# Mutating an antibody against biotin carboxyl carrier protein

Target, biotin carboxyl carrier protein of acetyl-CoA carboxylase: MPEIRSPLPGSFYRRPAPGQPPFKEVGDKVEPGDVIGLVEVMKSFNEIRADVAGTILSFAVEDEEPVMAGAVLVELEG

Starting antibody Fv, with heavy (HC) and light (LC) chains each numbered sequentially: VH: QVQLVQSGAEVKKPGSSVKVSCKASGGSFNYIAMHWVRQAPGQGLEWIGRIIALIDTTNYNQKFKGRATITADKSTSTAYMELSSLRSEDTAVYYCARRQPGIDGLLAYWGQGTLVTVSS VL: QIQLTQSPSSLSASVGDRVTITCSASSSVSLLYWYQQKPGKAPKAWIYYTSNLESGVPSRFSGSGSGTDYTLTISSLQPEDFATYYCQQAYKLPLTFGGGTKVEIK

Structure prediction before any mutation:
Amino acid sequence: MPEIRSPLPGSFYRRPAPGQPPFKEVGDKVEPGDVIGLVEVMKSFNEIRADVAGTILSFAVEDEEPVMAGAVLVELEG
Amino acid sequence: QVQLVQSGAEVKKPGSSVKVSCKASGGSFNYIAMHWVRQAPGQGLEWIGRIIALIDTTNYNQKFKGRATITADKSTSTAYMELSSLRSEDTAVYYCARRQPGIDGLLAYWGQGTLVTVSS
Amino acid sequence: QIQLTQSPSSLSASVGDRVTITCSASSSVSLLYWYQQKPGKAPKAWIYYTSNLESGVPSRFSGSGSGTDYTLTISSLQPEDFATYYCQQAYKLPLTFGGGTKVEIK
Repeated sequence: MPEIRSPLPGSFYRRPAPGQPPFKEVGDKVEPGDVIGLVEVMKSFNEIRADVAGTILSFAVEDEEPVMAGAVLVELEG
Repeated sequence: QVQLVQSGAEVKKPGSSVKVSCKASGGSFNYIAMHWVRQAPGQGLEWIGRIIALIDTTNYNQKFKGRATITADKSTSTAYMELSSLRSEDTAVYYCARRQPGIDGLLAYWGQGTLVTVSS
Repeated sequence: QIQLTQSPSSLSASVGDRVTITCSASSSVSLLYWYQQKPGKAPKAWIYYTSNLESGVPSRFSGSGSGTDYTLTISSLQPEDFATYYCQQAYKLPLTFGGGTKVEIK
């Protein structure tokens, strides 16, 4: 199954700011380059982009939950 | 296998405080949020808040802000919810709950519940 | 915060009946979650991401909906299905639940 993984350790966010809609939701199609979330490292927010096309099956992490480098963030239906 | 075991039932007087514990075994305690939900007798479910133990980050339902304090002890994999200034309408079963790894939003693992009765 | 209104609050049905429970959100929530609760027990996760059945949930259950309007359907009610069902959103904090729908034997 295709996955989108975090390249960095940090805190995960699905939306660009509080009160704004998420970048993507379960059921959305993504293309390479689409932003699917942010990872905050030392107060620096880093965009996480899809590197393959697919339809989002799940988000593995809630807002603010910590992730390690290599952690699965999103599972796709390829 | 994830198991959540809560402290026993409590009877409290109005104006006092209660602290309910929730000991987790199995799965990741530090990385996955622990939620607290209550249910008054004959009533529905009400979210109190959550804690992410690794980074000690909490989020509270505004209804309980100022009265609820959620904490965690990583060394014992135990979460706590303390509710102060108790009133009769705080009589409820209090649950800890944890989401399923790999699926956000779904509260898949629940403690057995702790009945807190507030009466004079 | 997002209010979830379940309808009906209770219903009586016979074994074999088709049952539909609705959950209406005060604003768009994209996805919905459902729980089954029997008396004296903690809620059990039942349906996630609107239409996905949890492991062990019988195929007579289904979920559907989008935006603000969602349903849980039981195609042929069985004795073990008599319980209270709650919807839940996790689109934004605070998490909120519907008021519940109690399904009783007729």

Every structure and binding effect here was predicted, and none was tested by experiment.

## LC S30P + LC Y49H

In the starting design, our first baseline, LC S30 rested against target E25. LC Y49 lay on target V26 and S58 and hydrogen-bonded to the F59 backbone. With proline and histidine in their places, computed binding went down sharply, and no reliable pose emerged. Proline may have distorted its loop, or histidine may have lacked tyrosine's reach.

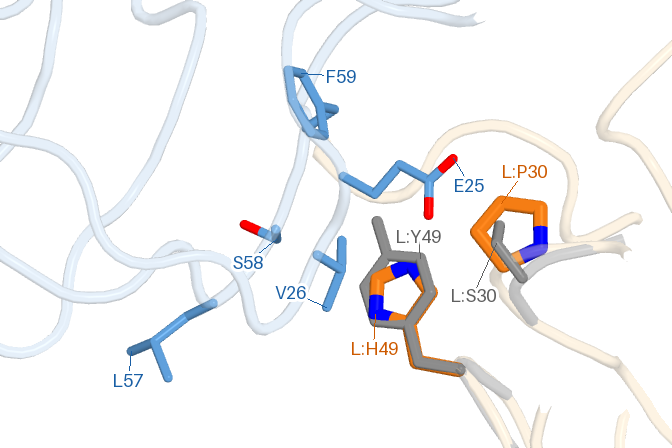
LC S30P + LC Y49H overlaid on the baseline pose, with old side chains gray, new ones orange, and target E25, V26, S58 and F59 blue. Dashes in these pictures mark polar contacts in a single prediction; the discussion ignores those that don't recur across predictions.

## HC R50Y + HC G102S + LC Y49V

HC R50 formed salt bridges with target E62 and E64 and hydrogen-bonded to the D63 backbone. HC G102 grazed target S58 through A60, beside the patch under LC Y49. This candidate underperformed badly in silico and could not be placed with confidence. Removing a positive charge from an acidic patch was a plausible cause, though not an isolated one.

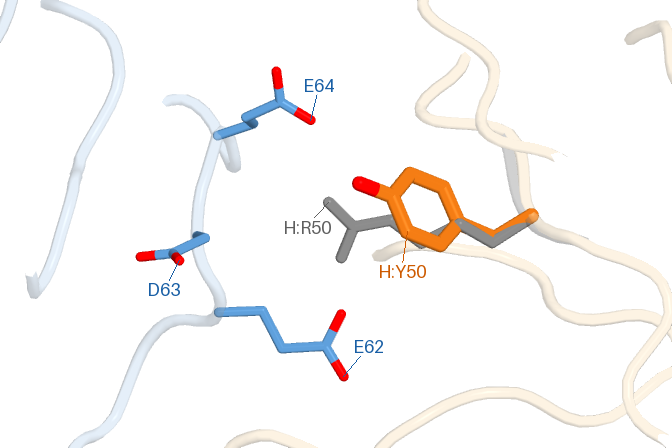
HC R50Y overlaid on the baseline pose, near target E62, D63 and E64.

## HC I55Y + HC P101E

HC I55 brushed target S11, E64 and P66, while HC P101 had no lasting target contact. Computed binding went up, and this candidate became the baseline. HC Y55 only skimmed S11 and P66, and HC E101 found no steady partner, so the contacts did not explain the gain.

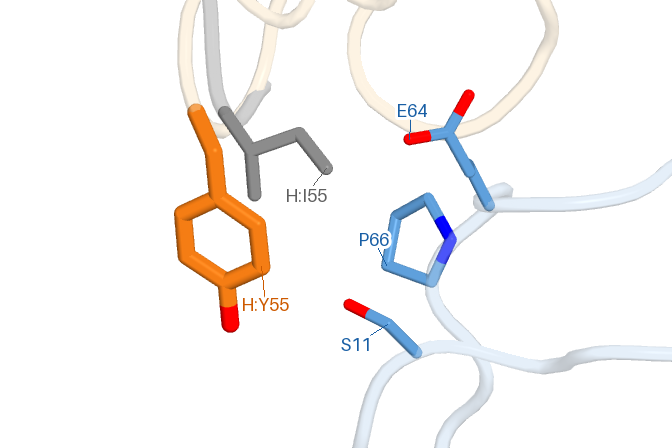
HC I55Y beside target S11, E64 and P66.

## HC R50H + LC S30H

HC R50 bridged target E62 and E64, and LC S30 now hydrogen-bonded to target E25. Two histidines sent computed binding far down, leaving no trustworthy pose. Histidine is shorter than arginine and mostly neutral, so it probably could not sustain those salt bridges.

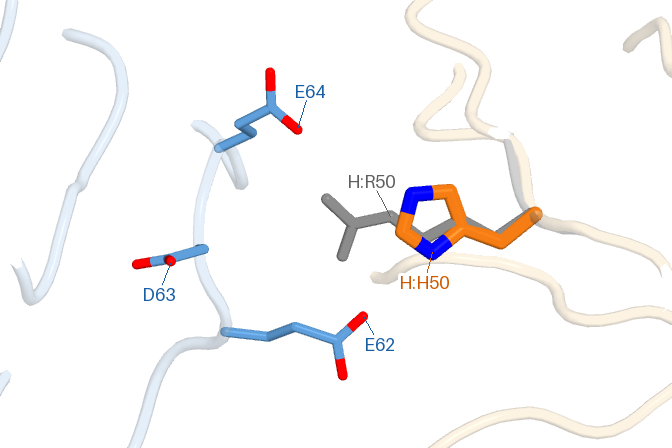
HC R50H superimposed on the baseline pose, with target E62, D63 and E64.

## HC R99H + HC D104T

HC R99 paired with target E65 and hydrogen-bonded to the A60 backbone. HC D104 paired with target R14 and shared a backbone hydrogen bond with F59. In silico, the candidate greatly underperformed the baseline. Its pose was uncertain, but giving up two complementary charges likely mattered.

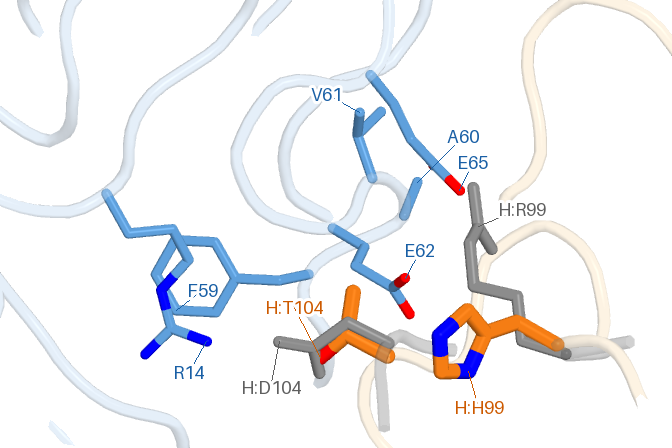
HC R99H + HC D104T on the baseline pose, with target R14, F59, A60, E62 and E65.

## HC I32Y + HC G102K + LC Y91L

HC I32 grazed target E65, and the HC G102 backbone hydrogen-bonded to target S58. LC Y91 leaned on target P22 and bonded through its backbone to R15. Computed binding dropped steeply. The pose shifted, and all three new residues made only glancing contacts, with LC L91 keeping neither the P22 packing nor the hydrogen bond. That loss, or crowding by the lysine, may have been responsible.

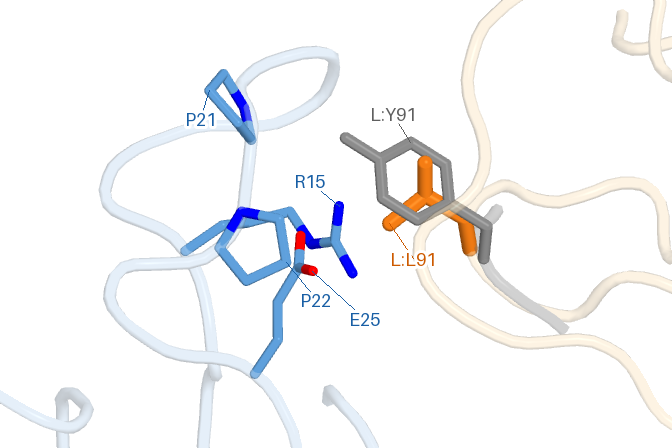
LC Y91L near target R15, P21, P22 and E25.

## HC D104P + LC L31V

HC D104 held target R14 by charge and F59 by backbone, while LC L31 sat against target V26. The pair underperformed by a wide margin in silico, with no dependable pose. Proline has neither a charge nor a backbone NH, which could have undone both links, and the shorter valine may have fallen short of V26.

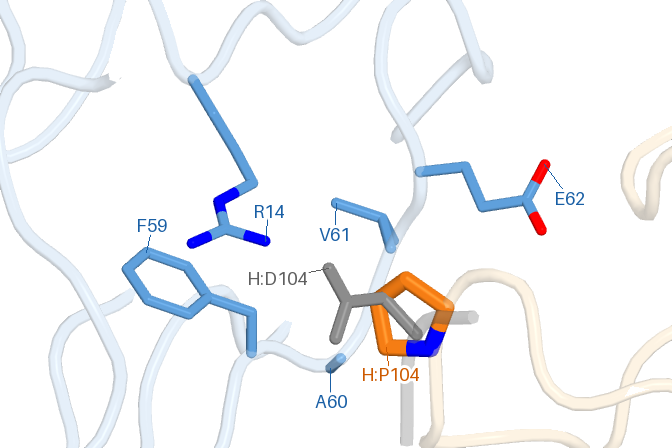
HC D104P with target R14 and F59 through E62.

## LC S30F + LC Y49F + LC K92D

LC S30 and LC Y49 hydrogen-bonded to target E25 and the F59 backbone, respectively, and LC K92 scarcely reached target R15. Computed binding went down, though less drastically than in the earlier losses.

LC F30 still touched E25 and LC F49 touched target S58, but both hydrogen bonds vanished, as did one between HC N59 and target E64. LC D92 gained a salt bridge to R15, and LC Y91 a hydrogen bond to E25. Losing two hydroxyls may have outweighed these gains.

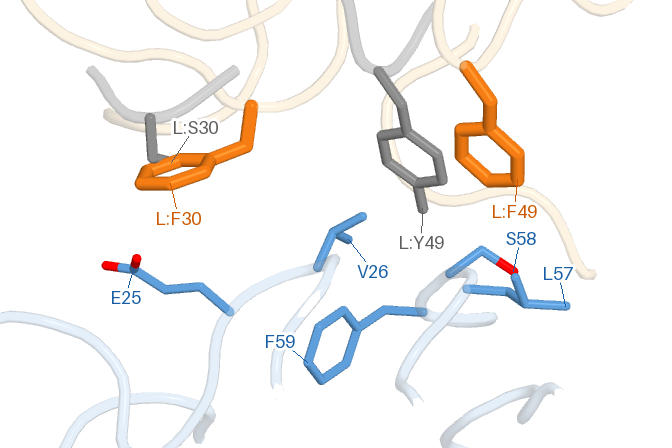
LC S30F + LC Y49F beside target E25, V26, S58 and F59.

## HC A33L + LC Y49I

The HC A33 backbone hydrogen-bonded to target E65, and LC Y49 covered target V26 and S58. This candidate fell far below the baseline in computed binding and yielded no convincing pose. Leucine may have crowded a close backbone approach, while branched isoleucine probably substituted poorly for a flat ring.

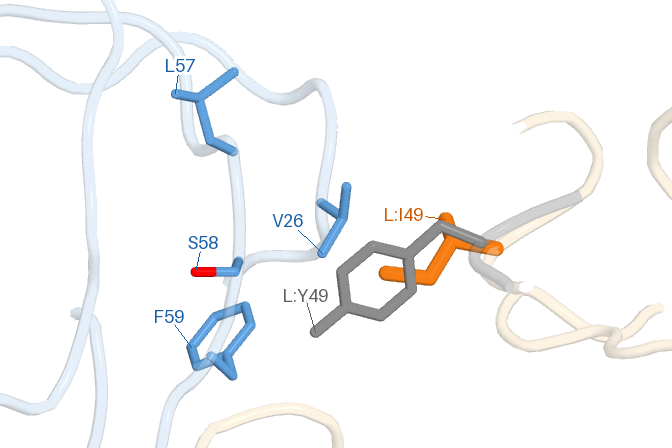
LC Y49I overlaid on the baseline pose, near target V26, L57, S58 and F59.

## HC H35F + LC S30G

Both original residues hydrogen-bonded to target glutamates, HC H35 to E62 and LC S30 to E25. The result was a large fall in computed binding. No firm pose was available, but neither new side chain can donate a hydrogen bond, which suggested a reason.

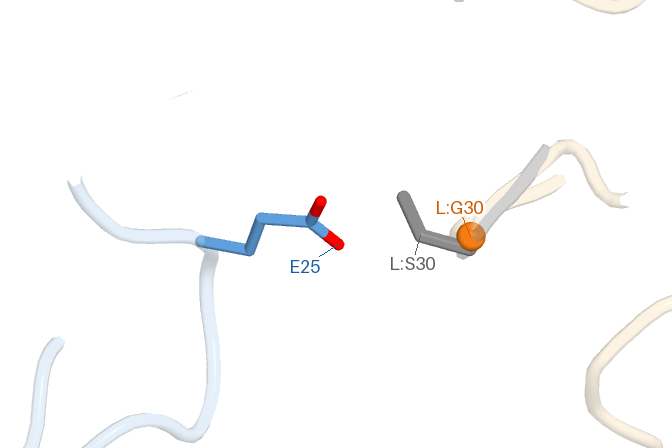
LC S30G on the baseline pose, beside target E25.

## HC I32Y + HC G102S

HC I32 lay at the fringe of target E65, and HC G102 offered its backbone to target S58. Enlarging both produced a candidate that underperformed severely in silico, its placement unresolved. Perhaps the loop needed glycine's small size or flexibility, although the tyrosine could also have been at fault.

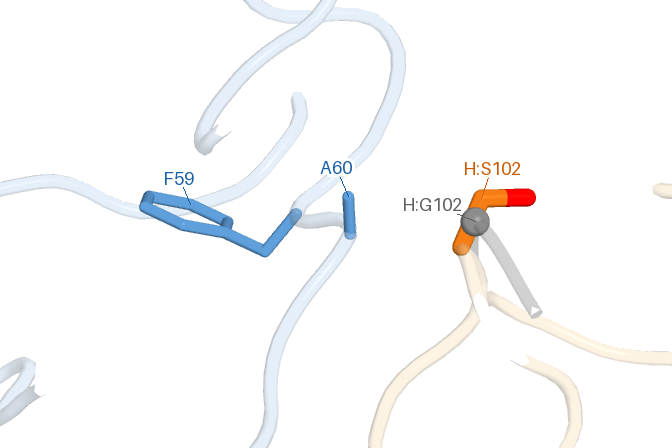
HC G102S superimposed on the baseline pose, with target F59 and A60.

## HC I52T + HC G102R

HC I52 stretched across target E64, E65 and P66, while HC G102 bonded to target S58. Down went computed binding, by a large margin, and no credible pose remained. Threonine offered less nonpolar surface for packing, and arginine may not have fitted where glycine had been.

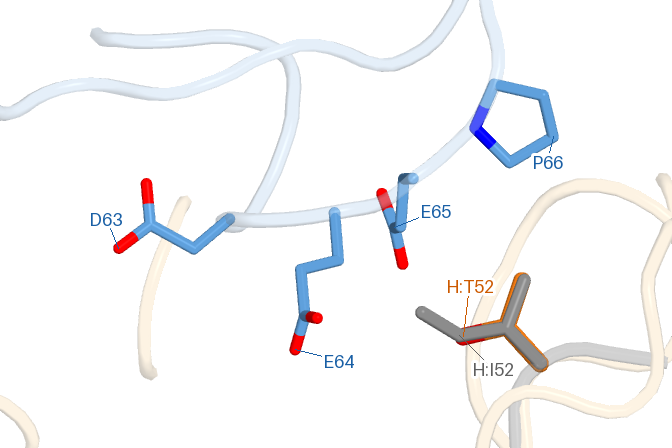
HC I52T on the baseline pose, alongside target D63 through P66.

## HC Q100R + LC K92E

HC Q100 had no persistent target contact, and LC K92 only brushed target R15. The candidate outperformed the baseline in silico and replaced it. HC R100 still lacked a steady partner, and LC E92 remained at the edge of R15. Relief of repulsion between positive charges was plausible, but the contacts did not establish it.

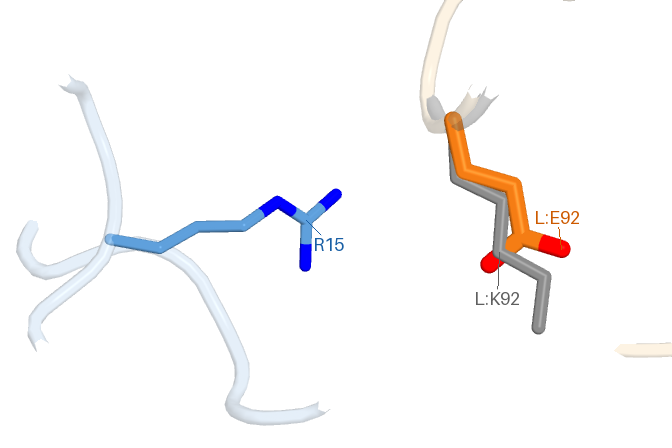
LC K92E next to target R15.

## HC G102S + HC G105P + LC Y91F

In this baseline, HC G102 skimmed target S58 through A60, and HC G105 grazed target E62. LC Y91 engaged target R15 and P22. Computed binding plunged, and the pose became unreliable. Phenylalanine preserved the ring, so replacing two flexible glycines seemed the likelier cause, though the missing hydroxyl could not be excluded.

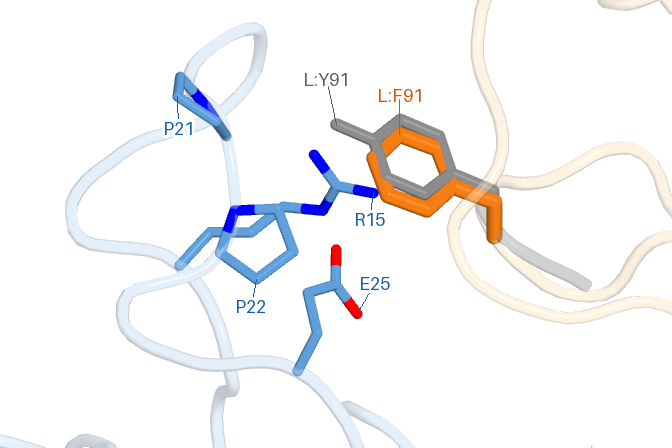
LC Y91F overlaid on the baseline pose, with target R15, P21, P22 and E25.

## HC L106P + LC L32I + LC L93K

None of these three leucines touched the target consistently. With all three mutated, computed binding went up, giving a new baseline.

LC K93 formed a salt bridge with target D63, while HC P106 and LC I32 made no steady contact. HC I103 gained packing against target S58 and a backbone hydrogen bond with A60. Meanwhile, HC R99 and LC Y49 lost their bonds to the target backbone. The new charge pair and a subtly reshaped heavy-chain loop may both have helped.

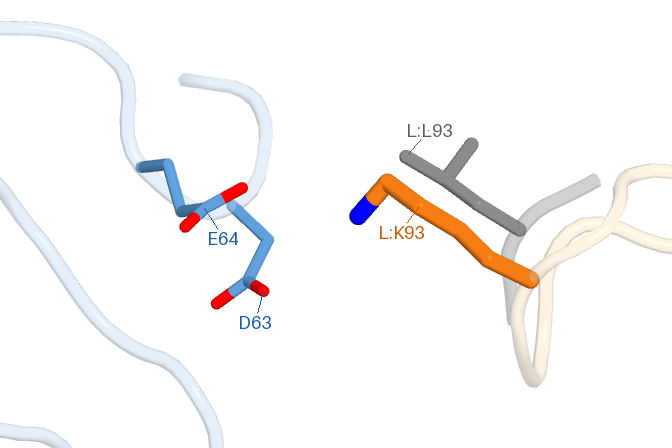
LC L93K beside target D63 and E64.

## The mutations carried forward

The best design carried HC I55Y + HC Q100R + HC P101E + HC L106P + LC L32I + LC K92E + LC L93K. It far outperformed the start in silico, with a confidently predicted interface.

Final sequence: VH: QVQLVQSGAEVKKPGSSVKVSCKASGGSFNYIAMHWVRQAPGQGLEWIGRIIALYDTTNYNQKFKGRATITADKSTSTAYMELSSLRSEDTAVYYCARRREGIDGPLAYWGQGTLVTVSS VL: QIQLTQSPSSLSASVGDRVTITCSASSSVSLIYWYQQKPGKAPKAWIYYTSNLESGVPSRFSGSGSGTDYTLTISSLQPEDFATYYCQQAYEKPLTFGGGTKVEIK

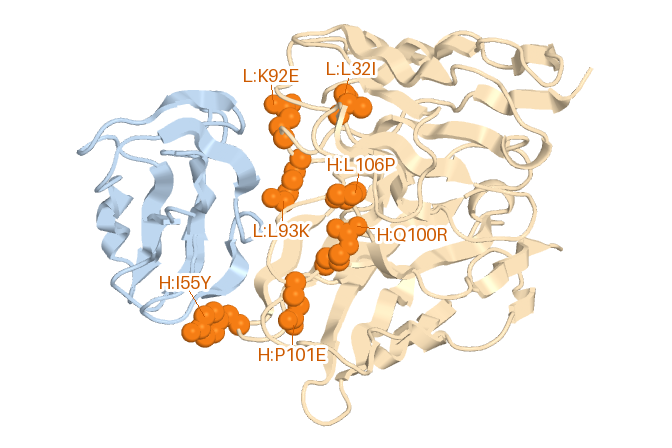
The final complex, with the target pale blue, the binder pale orange and the mutated side chains as orange spheres.

Because mutations always came in groups, the lessons for single positions remained inferences. The predictions favored positive charges facing the target's acidic stretch: HC R50 for E62 and E64, HC R99 for E65, and LC K93 for D63. Polar HC H35 and HC N59 added hydrogen bonds there, as small LC S30 did at target E25. Acidic residues suited the target's arginines, with HC D104 at R14 and, more tentatively, LC E92 near R15.

Around these charges, the models favored nonpolar and aromatic packing: HC Y31, I52 and L54 on target P66, LC L31 and Y49 on target V26, and LC Y91 on target P22. The backbones of HC I103 and D104 paired with target A60 and F59. The predictions argued against removing salt bridges, stripping polar side chains from the glutamates, and replacing LC Y49 or HC G102. They favored keeping that core and varying positions with little or no target contact.